# Designing a minibinder against a P-II family nitrogen regulator

The most distinctive residue of this site is a histidine, set in a target strand whose backbone is open to pairing. A binder strand can run alongside it, and binder side chains can close over the ring. The target is a P-II family nitrogen regulator from Leptolyngbyaceae; proteins of this family help cells sense their nitrogen status. Nothing here was tested at the bench: the structures and the verdicts on binding are all a model's predictions.

Target sequence: MHAVNRMEIMSDAVELGKITAVLNQGDRVTYSILRNVSSHGVRGESVEDSFISSENIYIIAFCPPEQTKGLLEKIRPILNKFGGACFITDATEIKSMRCVGSLS

Starting binder sequence: DDDLEIYDIDAHLAYGIDKNGEERKAVIAIVRLSINGEEKAAVFYAFLDPNETATFTVTLNGVTFTVEVSRDDDDDEVSVTVTR

This is the structural model for those sequences.
Amino acid sequence: MHAVNRMEIMSDAVELGKITAVLNQGDRVTYSILRNVSSHGVRGESVEDSFISSENIYIIAFCPPEQTKGLLEKIRPILNKFGGACFITDATEIKSMRCVGSLS
Amino acid sequence: DDDLEIYDIDAHLAYGIDKNGEERKAVIAIVRLSINGEEKAAVFYAFLDPNETATFTVTLNGVTFTVEVSRDDDDDEVSVTVTR
């Protein structure tokens, strides 16, 4: 296998089903979910203490690069509702390992 | 004791979508820690230009600590410092 994009998705746990529904529409998309994560980030100045939300999820997904933009466009509205975030990194899939294992 | 132990820090740059829908670079730090024996994961992110730093003061399980994430001016290097 060759180049992939790593998507890191941070969201309120309530949105898990919507996010996974989008990811499941992709072809050759894999993902892992960590629950009960505290997430801390700088989001727009008008958002009050989003750090106080206690039930967050952290999803790590890998997808073919040609799908990344389409997936982001569907995920972004979900994240905007409760102040989540999504980040992308270029990565290379290694034959004998799952790329997700390096982050757990 | 009432202690914090950090046993893993992973930090990297990534492209994020900010509140306004614009693509920017962000530092993402994943900190795996133990607070009074309880293992937790904490994820920190900040949109940073080169040579910028973001500081987070966090209280988890009654323990307060500071996480500082920064971006170097050299080739996407990042650093993370955790202090009490």

The histidine is H40 of the target. In the modelled starting complex, strand 3 of the binder pairs with the target strand through A41, V43 and Y45, while binder residues F44, Y45, F56 and V58 lie against H40. Nearby, the target offers a greasy patch around M10 and F87, an aromatic ring at Y58, and charges at R6, E8, R43, R76 and D90. Each variant below is compared with the parent, the best design so far.

1. The first variant carries four mutations, A14E, I28V, R32E and A42V. In the parent, A14 on strand 1 comes lightly near the target's E8, F87, I88 and T89. I28 on strand 2 rests against M10 and F87, R32 grazes L34 and S104, and A42 on strand 3 grazes S38 and H40. The variant is less likely to bind, by the model, and the parent stays. The model does not place this binder reliably, so there are no new contacts to read. One possible factor is that A14E brings a negative charge near the target's E8, but the four mutations cannot be separated.

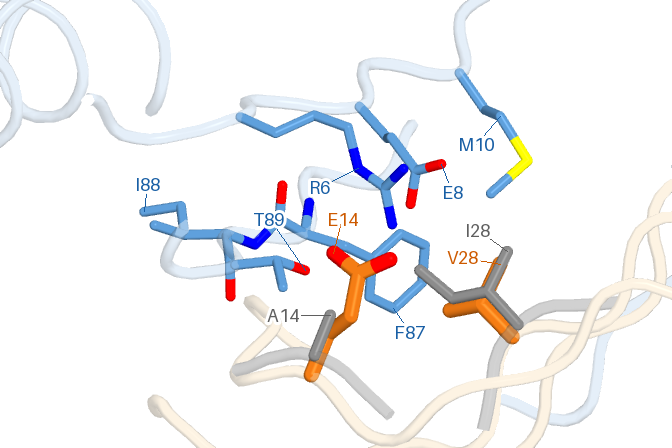
Close-up of A14E and I28V with target residues R6, E8, M10, F87, I88 and T89; the old side chains are gray, the new ones orange and the target blue. Each close-up shows one of several predicted models, with close polar atoms joined by dashes; the text counts only contacts that most of the models share.

2. Next comes a single mutation, Y15R, on strand 1. Y15 pairs with the target's I88 backbone to backbone, and its side chain has no steady partner. Predicted affinity increases, and Y15R joins the parent. R15 keeps the backbone pairing, lies against I88 and forms a salt bridge with the target's D90. The likely reason is charge: a positive side chain suits a site beside an aspartate.

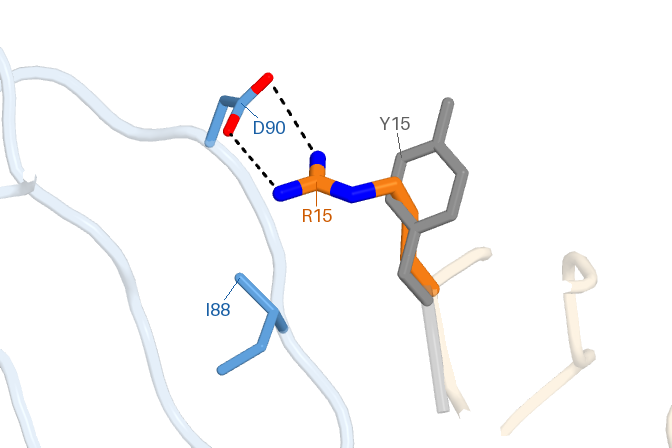
Close-up of Y15R with target residues I88 and D90.

3. This variant combines I17Q on strand 1 with A46I on strand 3. I17 has no steady target contact in this parent, and A46 only skims the target's V42. The prediction puts variant and parent about level, so the parent is kept. Q17 now lightly meets R76 and I46 lies against V42, while L60 of the binder gains S38. In exchange, F56 of the binder loses its packing against H40 and G41. Gains and losses may roughly cancel.

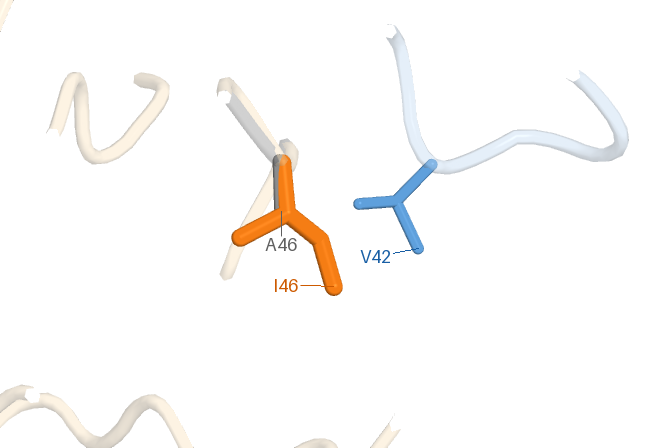
Close-up of A46I with target residue V42.

4. Here Y45W and A46G sit side by side on strand 3. Y45 covers the target's M10, H40, G41, A85 and F87 and pairs through its backbone with H40 and V42; A46 has only slight contact with V42. The variant is superior by the score and becomes the new parent. W45 keeps every one of those contacts and adds a hydrogen bond to S39, while G46 still just skims V42. Elsewhere, I28 gains E8 and F47 loses R43. The larger aromatic side chain probably suits this broad surface, though A46G came with it and may share the credit.

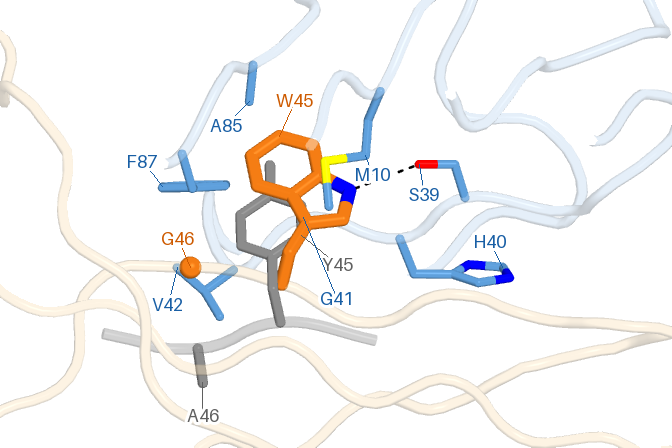
Close-up of Y45W and A46G with target residues M10, S39, H40, G41, V42, A85 and F87.

5. Two neighbors change together: F44S and W45V. F44 lies against the target's H40, and W45 has the wide set of contacts just described. This variant is expected to be a far weaker binder, and the parent stays. S44 merely grazes H40. V45 keeps its packing on F87 and its backbone pairing with H40, but loses the pairing with V42, the bond to S39 and the rest of its packing. I28 also lets go of M10, and I30 of Y58. Losing two aromatic side chains at once plausibly strips away much of the buried surface.

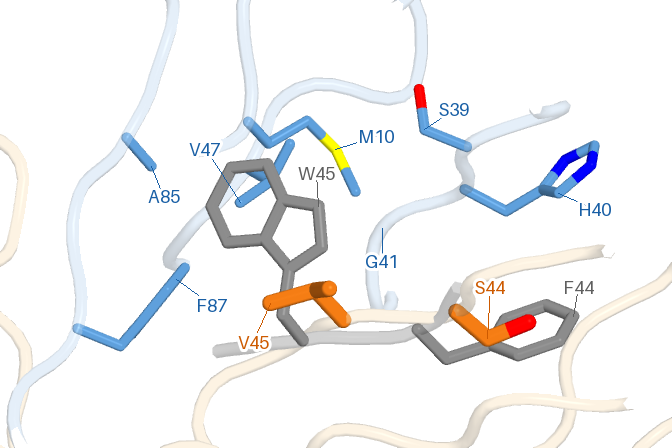
Close-up of W45V and F44S with target residues M10, S39, H40, G41, V47, A85 and F87.

6. Four mutations arrive together: L13E, I30T, A41S and W45P. L13 lightly meets the target's T89, I30 rests on Y58, A41 pairs with the backbone of S38, and W45 is the broad aromatic contact. The variant falls far behind in the prediction, and the parent is unchanged. Its placement is too uncertain to yield any contacts. Proline is a poor fit in a paired strand and lacks tryptophan's aromatic surface, so W45P is a plausible contributor, but not a proven one.

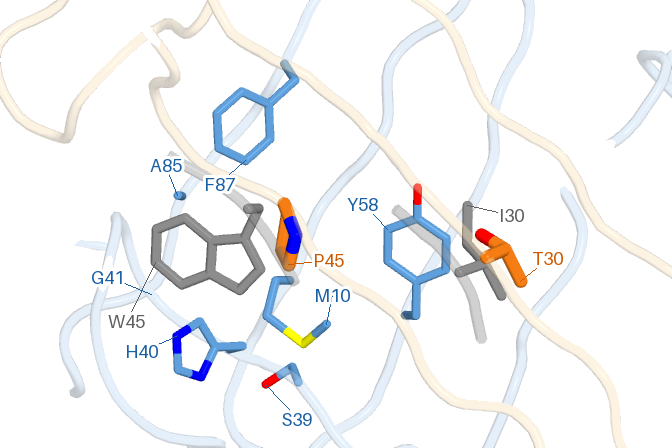
Close-up of W45P and I30T with target residues M10, S39, H40, G41, Y58, A85 and F87.

7. A single mutation again: H12R, on strand 1. H12 hydrogen-bonds to the target's E8 and lies against it. Predicted affinity decreases sharply, and H12 is retained. R12 does form a salt bridge with E8, yet it also brings its positive charge close to the target's R6. Repulsion from R6 may cost more than the attraction to E8 returns.

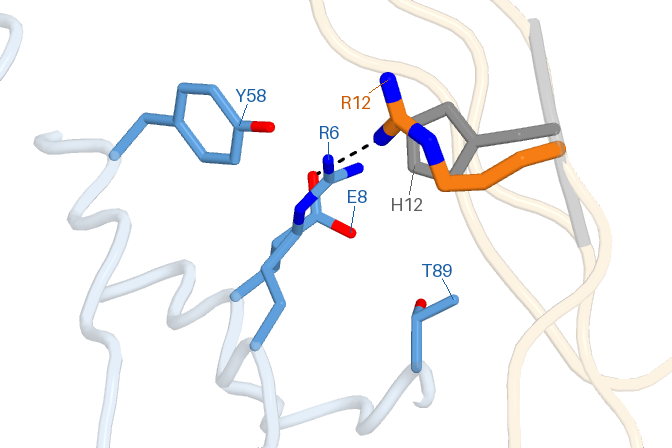
Close-up of H12R with target residues R6, E8, Y58 and T89.

8. This variant carries R15I, I30T, A42M and G46S. R15 holds its salt bridge with the target's D90 and its contacts with I88, I30 rests on Y58, A42 grazes S38 and H40, and G46 skims V42. By the score it is far inferior, and the parent stays. I15 keeps only the backbone pairing with I88, and T30 touches Y58 lightly. M42 reaches H40, S46 still skims V42, and F47 gains R43. Meanwhile W45 and V58 lose H40, and I28 loses E8. The lost charge pair with D90 may matter, but four mutations share the blame.

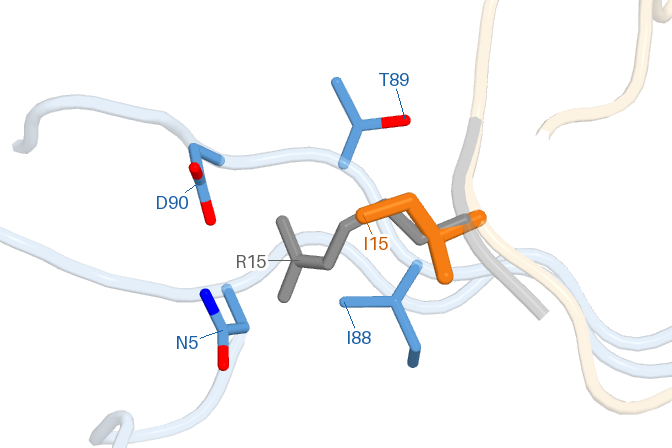
Close-up of R15I with target residues N5, I88, T89 and D90.

9. The next set is K19E, I28V, I30L and R32F. K19, in a loop, has no steady partner. On strand 2, I28 lies against the target's E8, M10 and F87, I30 against Y58, and R32 just reaches L34. The variant comes out ahead in the prediction, and all four mutations enter the parent. E19 still has no steady contact. V28 keeps M10 and F87 but gives up E8, L30 stays on Y58, and F32 again only reaches L34. Elsewhere, I17 now packs against R76 and V43 against S39. These modest shifts do not clearly explain the gain, nor say which mutation brings it.

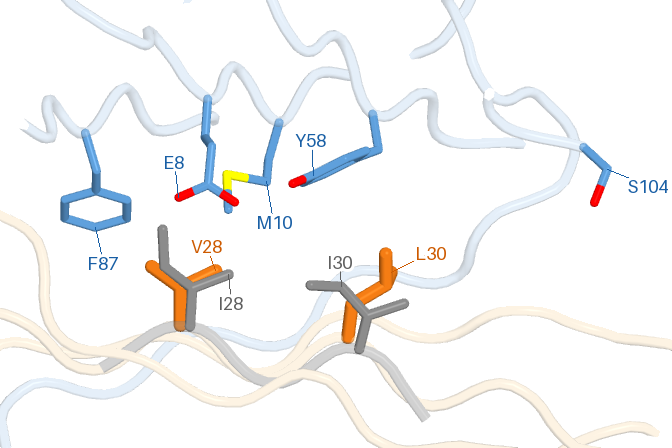
Close-up of I28V and I30L with target residues E8, M10, Y58, F87 and S104.

10. L13S is tried alone, on strand 1, where L13 makes slight contact with the target's T89. The model sees essentially no difference, and the parent is kept. S13 has the same slight contact. Around it, I17 moves from R76 to L72 and I88 and pairs with the backbone of C86, while A14 loses F87. A side chain with so little contact may simply have little to lose.

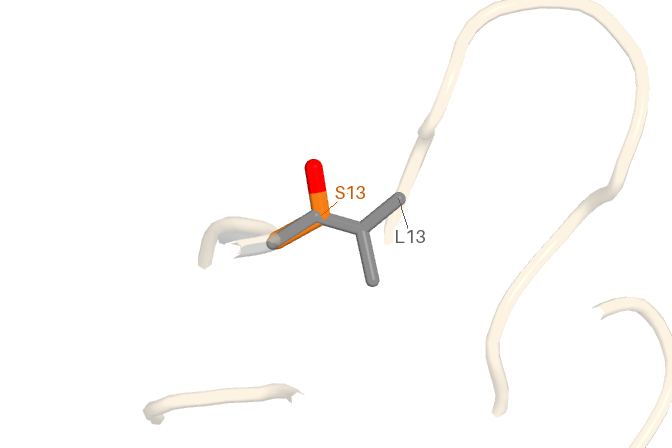
Close-up of L13S, with no target residue close enough to be drawn.

11. A42I is another single mutation, on strand 3. A42 lightly touches the target's V37, S38 and H40. The variant is expected to be a weaker binder, so A42 remains. I42 now packs against S38, so the contacts alone do not explain the loss. Perhaps the extra bulk is poorly accommodated here.

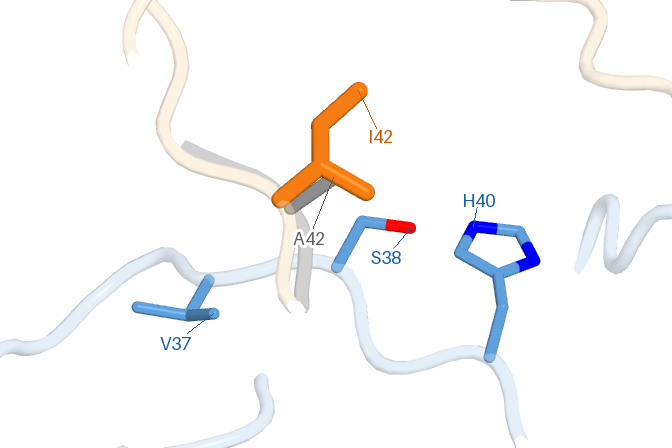
Close-up of A42I with target residues V37, S38 and H40.

12. Strand 3 changes at four places: K40D, F44L, W45F and G46F. K40 has no steady contact, F44 lies on the target's H40, W45 spans its usual surface and bonds to S39, and G46 skims V42. The variant is much less likely to bind, by the model, and the parent stays. D40 lightly meets N36 and S38, L44 still covers H40, and F46 packs against V42. F45 keeps the packing of W45 but loses the bond to S39 and the backbone pairing with V42. V43 also loses S39, and F56 loses G41. Phenylalanine cannot hydrogen-bond through its side chain, which may be part of the cost.

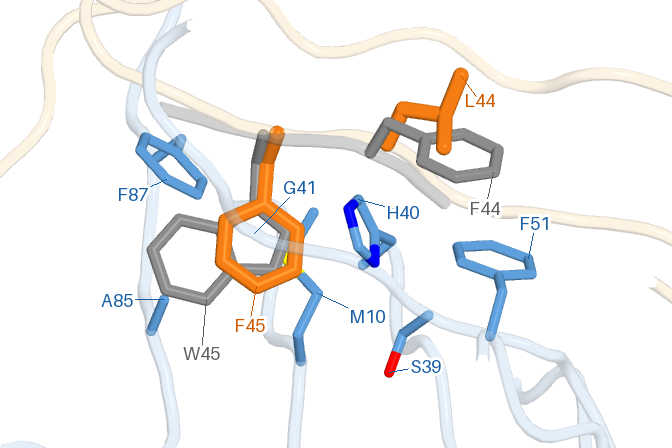
Close-up of W45F and F44L with target residues M10, S39, H40, G41, F51, A85 and F87.

13. Two hydrophobic side chains are replaced: V28A on strand 2 and F44M on strand 3. V28 rests against the target's M10 and F87, and F44 against H40. The variant comes out behind in the prediction, and the parent is unchanged. A28 only grazes E8 and F87, while M44 still covers H40. W45 gains G84 and L60 gains S38. The smaller alanine probably fills the greasy patch less well, though F44M may also contribute.

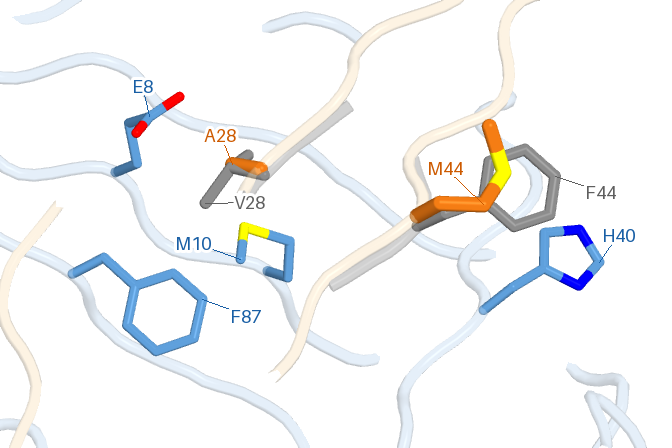
Close-up of V28A and F44M with target residues E8, M10, H40 and F87.

14. This set is D10S, L13S, A26G and T57P. D10 has no steady contact, L13 slightly touches the target's T89, A26 lies against F87, and T57 on strand 4 comes lightly near D49. Predicted affinity increases, and the four mutations join the parent. S10 and P57 have no steady contact, S13 still slightly touches T89, and G26 only grazes F87. I17 again takes up L72, I88 and the backbone of C86 while leaving R76; H12 loses its packing on E8, and V28 loses M10. L13S alone brought the same shift at I17 without a gain, so that shift does not account for the result, and the contacts offer no clear reason.

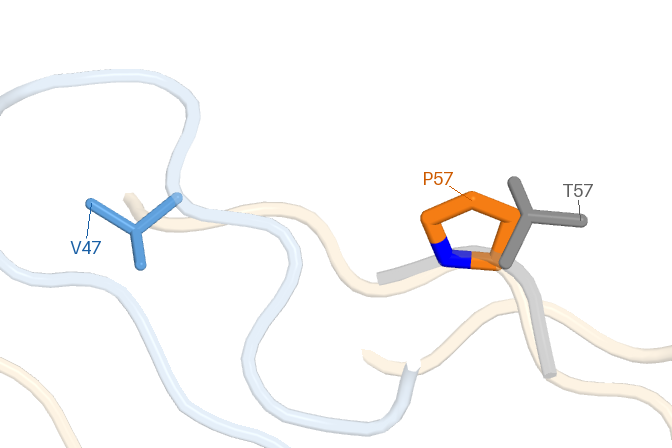
Close-up of T57P with target residue V47.

15. Now V27I, A42K, F44H and V58L are combined. V27 grazes the target's F87, A42 grazes V37, S38 and H40, and both F44 and V58 lie against H40. This is expected to be a far weaker binder, and the parent stays. I27 still grazes F87 and K42 packs against S38, but H44 only brushes H40 and L58 has no steady contact. I17 loses I88, the backbone of E19 loses R76, and F32 loses L34. Weaker cover over H40 is a plausible cause.

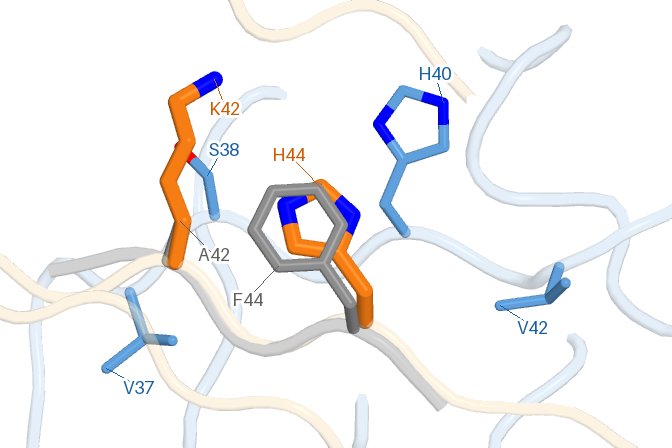
Close-up of A42K and F44H with target residues V37, S38, H40 and V42.

16. V58I on strand 4 is paired with R71K on strand 5. V58 lies against the target's H40, and R71 has no steady contact. The score barely separates variant from parent, and the parent is kept. I58 still covers H40, and K71 remains without a partner. Both mutations conserve the character of the side chain, which fits the small effect.

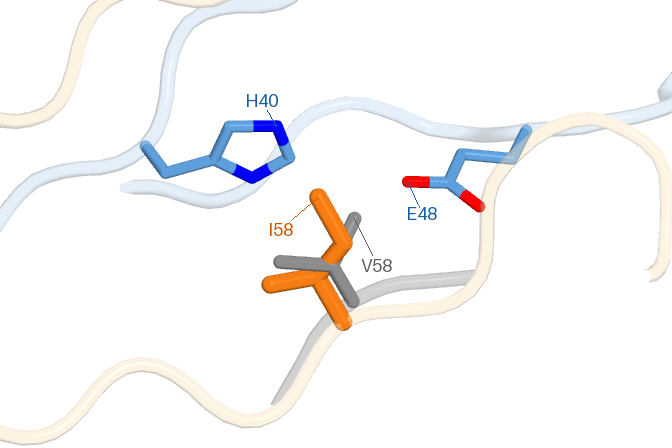
Close-up of V58I with target residues H40 and E48.

17. V58I is then tested by itself, with V58 again resting on the target's H40. The prediction is again a near tie, and V58 stays. I58 makes the same contact. Either hydrophobic side chain seems able to cover the histidine.

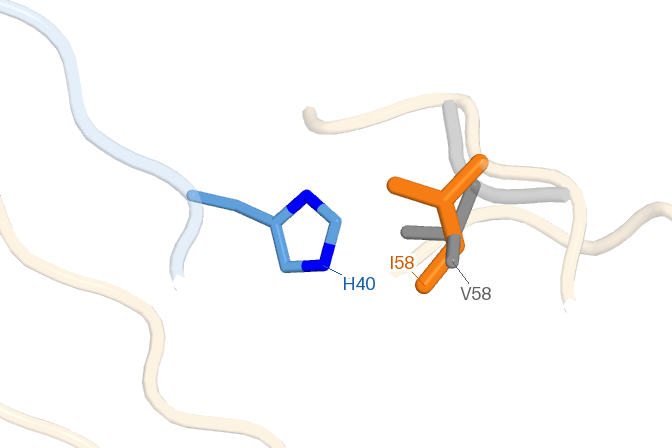
Close-up of V58I with target residue H40.

18. This variant joins G16T on strand 1 to V43I on strand 3. G16 lightly touches the target's C86 and F87. V43 packs against M10, V37 and S39 and pairs with the backbones of S38 and H40. The variant is inferior by the score, and the parent stays. The T16 side chain hydrogen-bonds to the backbone of C86, and I43 keeps its pairing but trades S39 for Y58. The backbones of I17 and D18 now bond to R76, and V28 regains M10. However, I17 loses its backbone pairing with C86, and the backbone of E19 loses R76 and N80. The rearranged backbone bonds may outweigh the new ones.

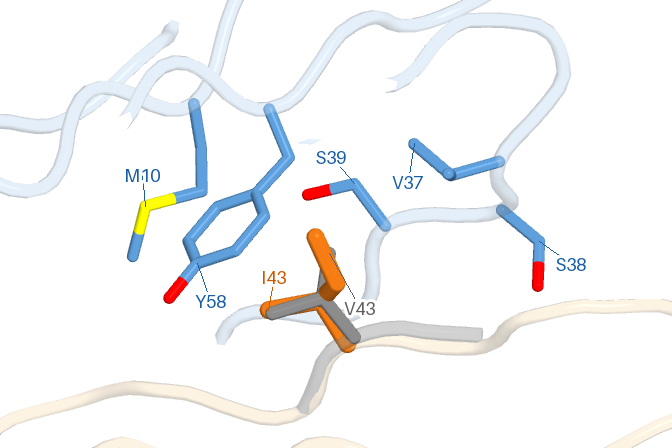
Close-up of V43I with target residues M10, V37, S38, S39 and Y58.

19. The last variant combines R15E on strand 1 with F56S on strand 4. R15 holds the target's D90 in a salt bridge and lies against I88; F56 covers H40, G41 and V42. The variant is less likely to bind, by the model, and the parent stands. E15 keeps only the backbone pairing with I88, and S56 lightly touches G41, V42, R43 and G44. E52 gains a salt bridge with R43, and A54 and V69 gain V42, but W45 loses H40 and G41, and F47 loses its backbone pairing with V42. A negative side chain near D90 is a likely handicap, with the loss of an aromatic ring at 56 as a second suspect.

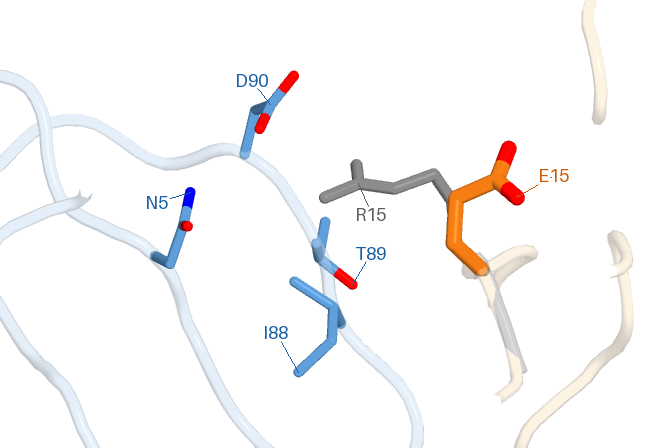
Close-up of R15E with target residues N5, I88, T89 and D90.

The overall best is therefore the design from variant 14, predicted to be far better than the starting binder.

Final binder sequence: DDDLEIYDISAHSARGIDENGEERKGVVALVFLSINGEEKAAVFWGFLDPNETATFPVTLNGVTFTVEVSRDDDDDEVSVTVTR

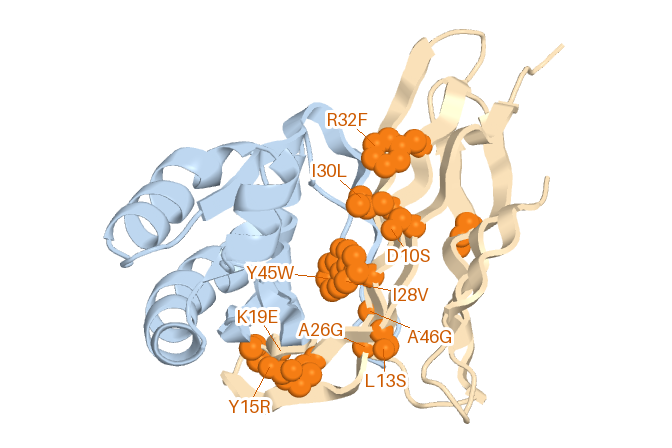
The whole final complex, with the target pale blue, the binder pale orange and the side chains that differ from the start shown as orange spheres.

What does this target want from a binder? The predictions favor a strand that pairs with S38, H40 and V42 of the target and carries a broad aromatic side chain at binder position 45. Tryptophan is the best choice seen there; valine, proline and phenylalanine all appear in sets that fall far behind, though never alone. Cover for the target's H40 comes from F44, F56 and V58. At 58, valine and isoleucine are interchangeable. Phenylalanine is the safer choice at 44 and 56, since every set that replaces it does worse, always with other changes present.

Position 15 wants a positive charge to meet the target's D90. Arginine wins there on its own, while isoleucine and glutamate both sit in losing sets. Position 12 is subtler: histidine suits the space between E8 and R6, and arginine alone is predicted to be much worse, even with a salt bridge in place. Check every charge near a new side chain, not only its intended partner.

On strand 2, the predictions favor a medium-sized hydrophobic residue at 28, facing M10 and F87, and leucine or isoleucine at 30, against Y58. Alanine at 28 and threonine at 30 appear only in losing sets. Position 42 should stay small: isoleucine alone does worse, and valine, methionine and lysine fare no better in company. Position 13 tolerates serine. Above all, a new contact is not a gain in itself; several variants here add one and still fall behind.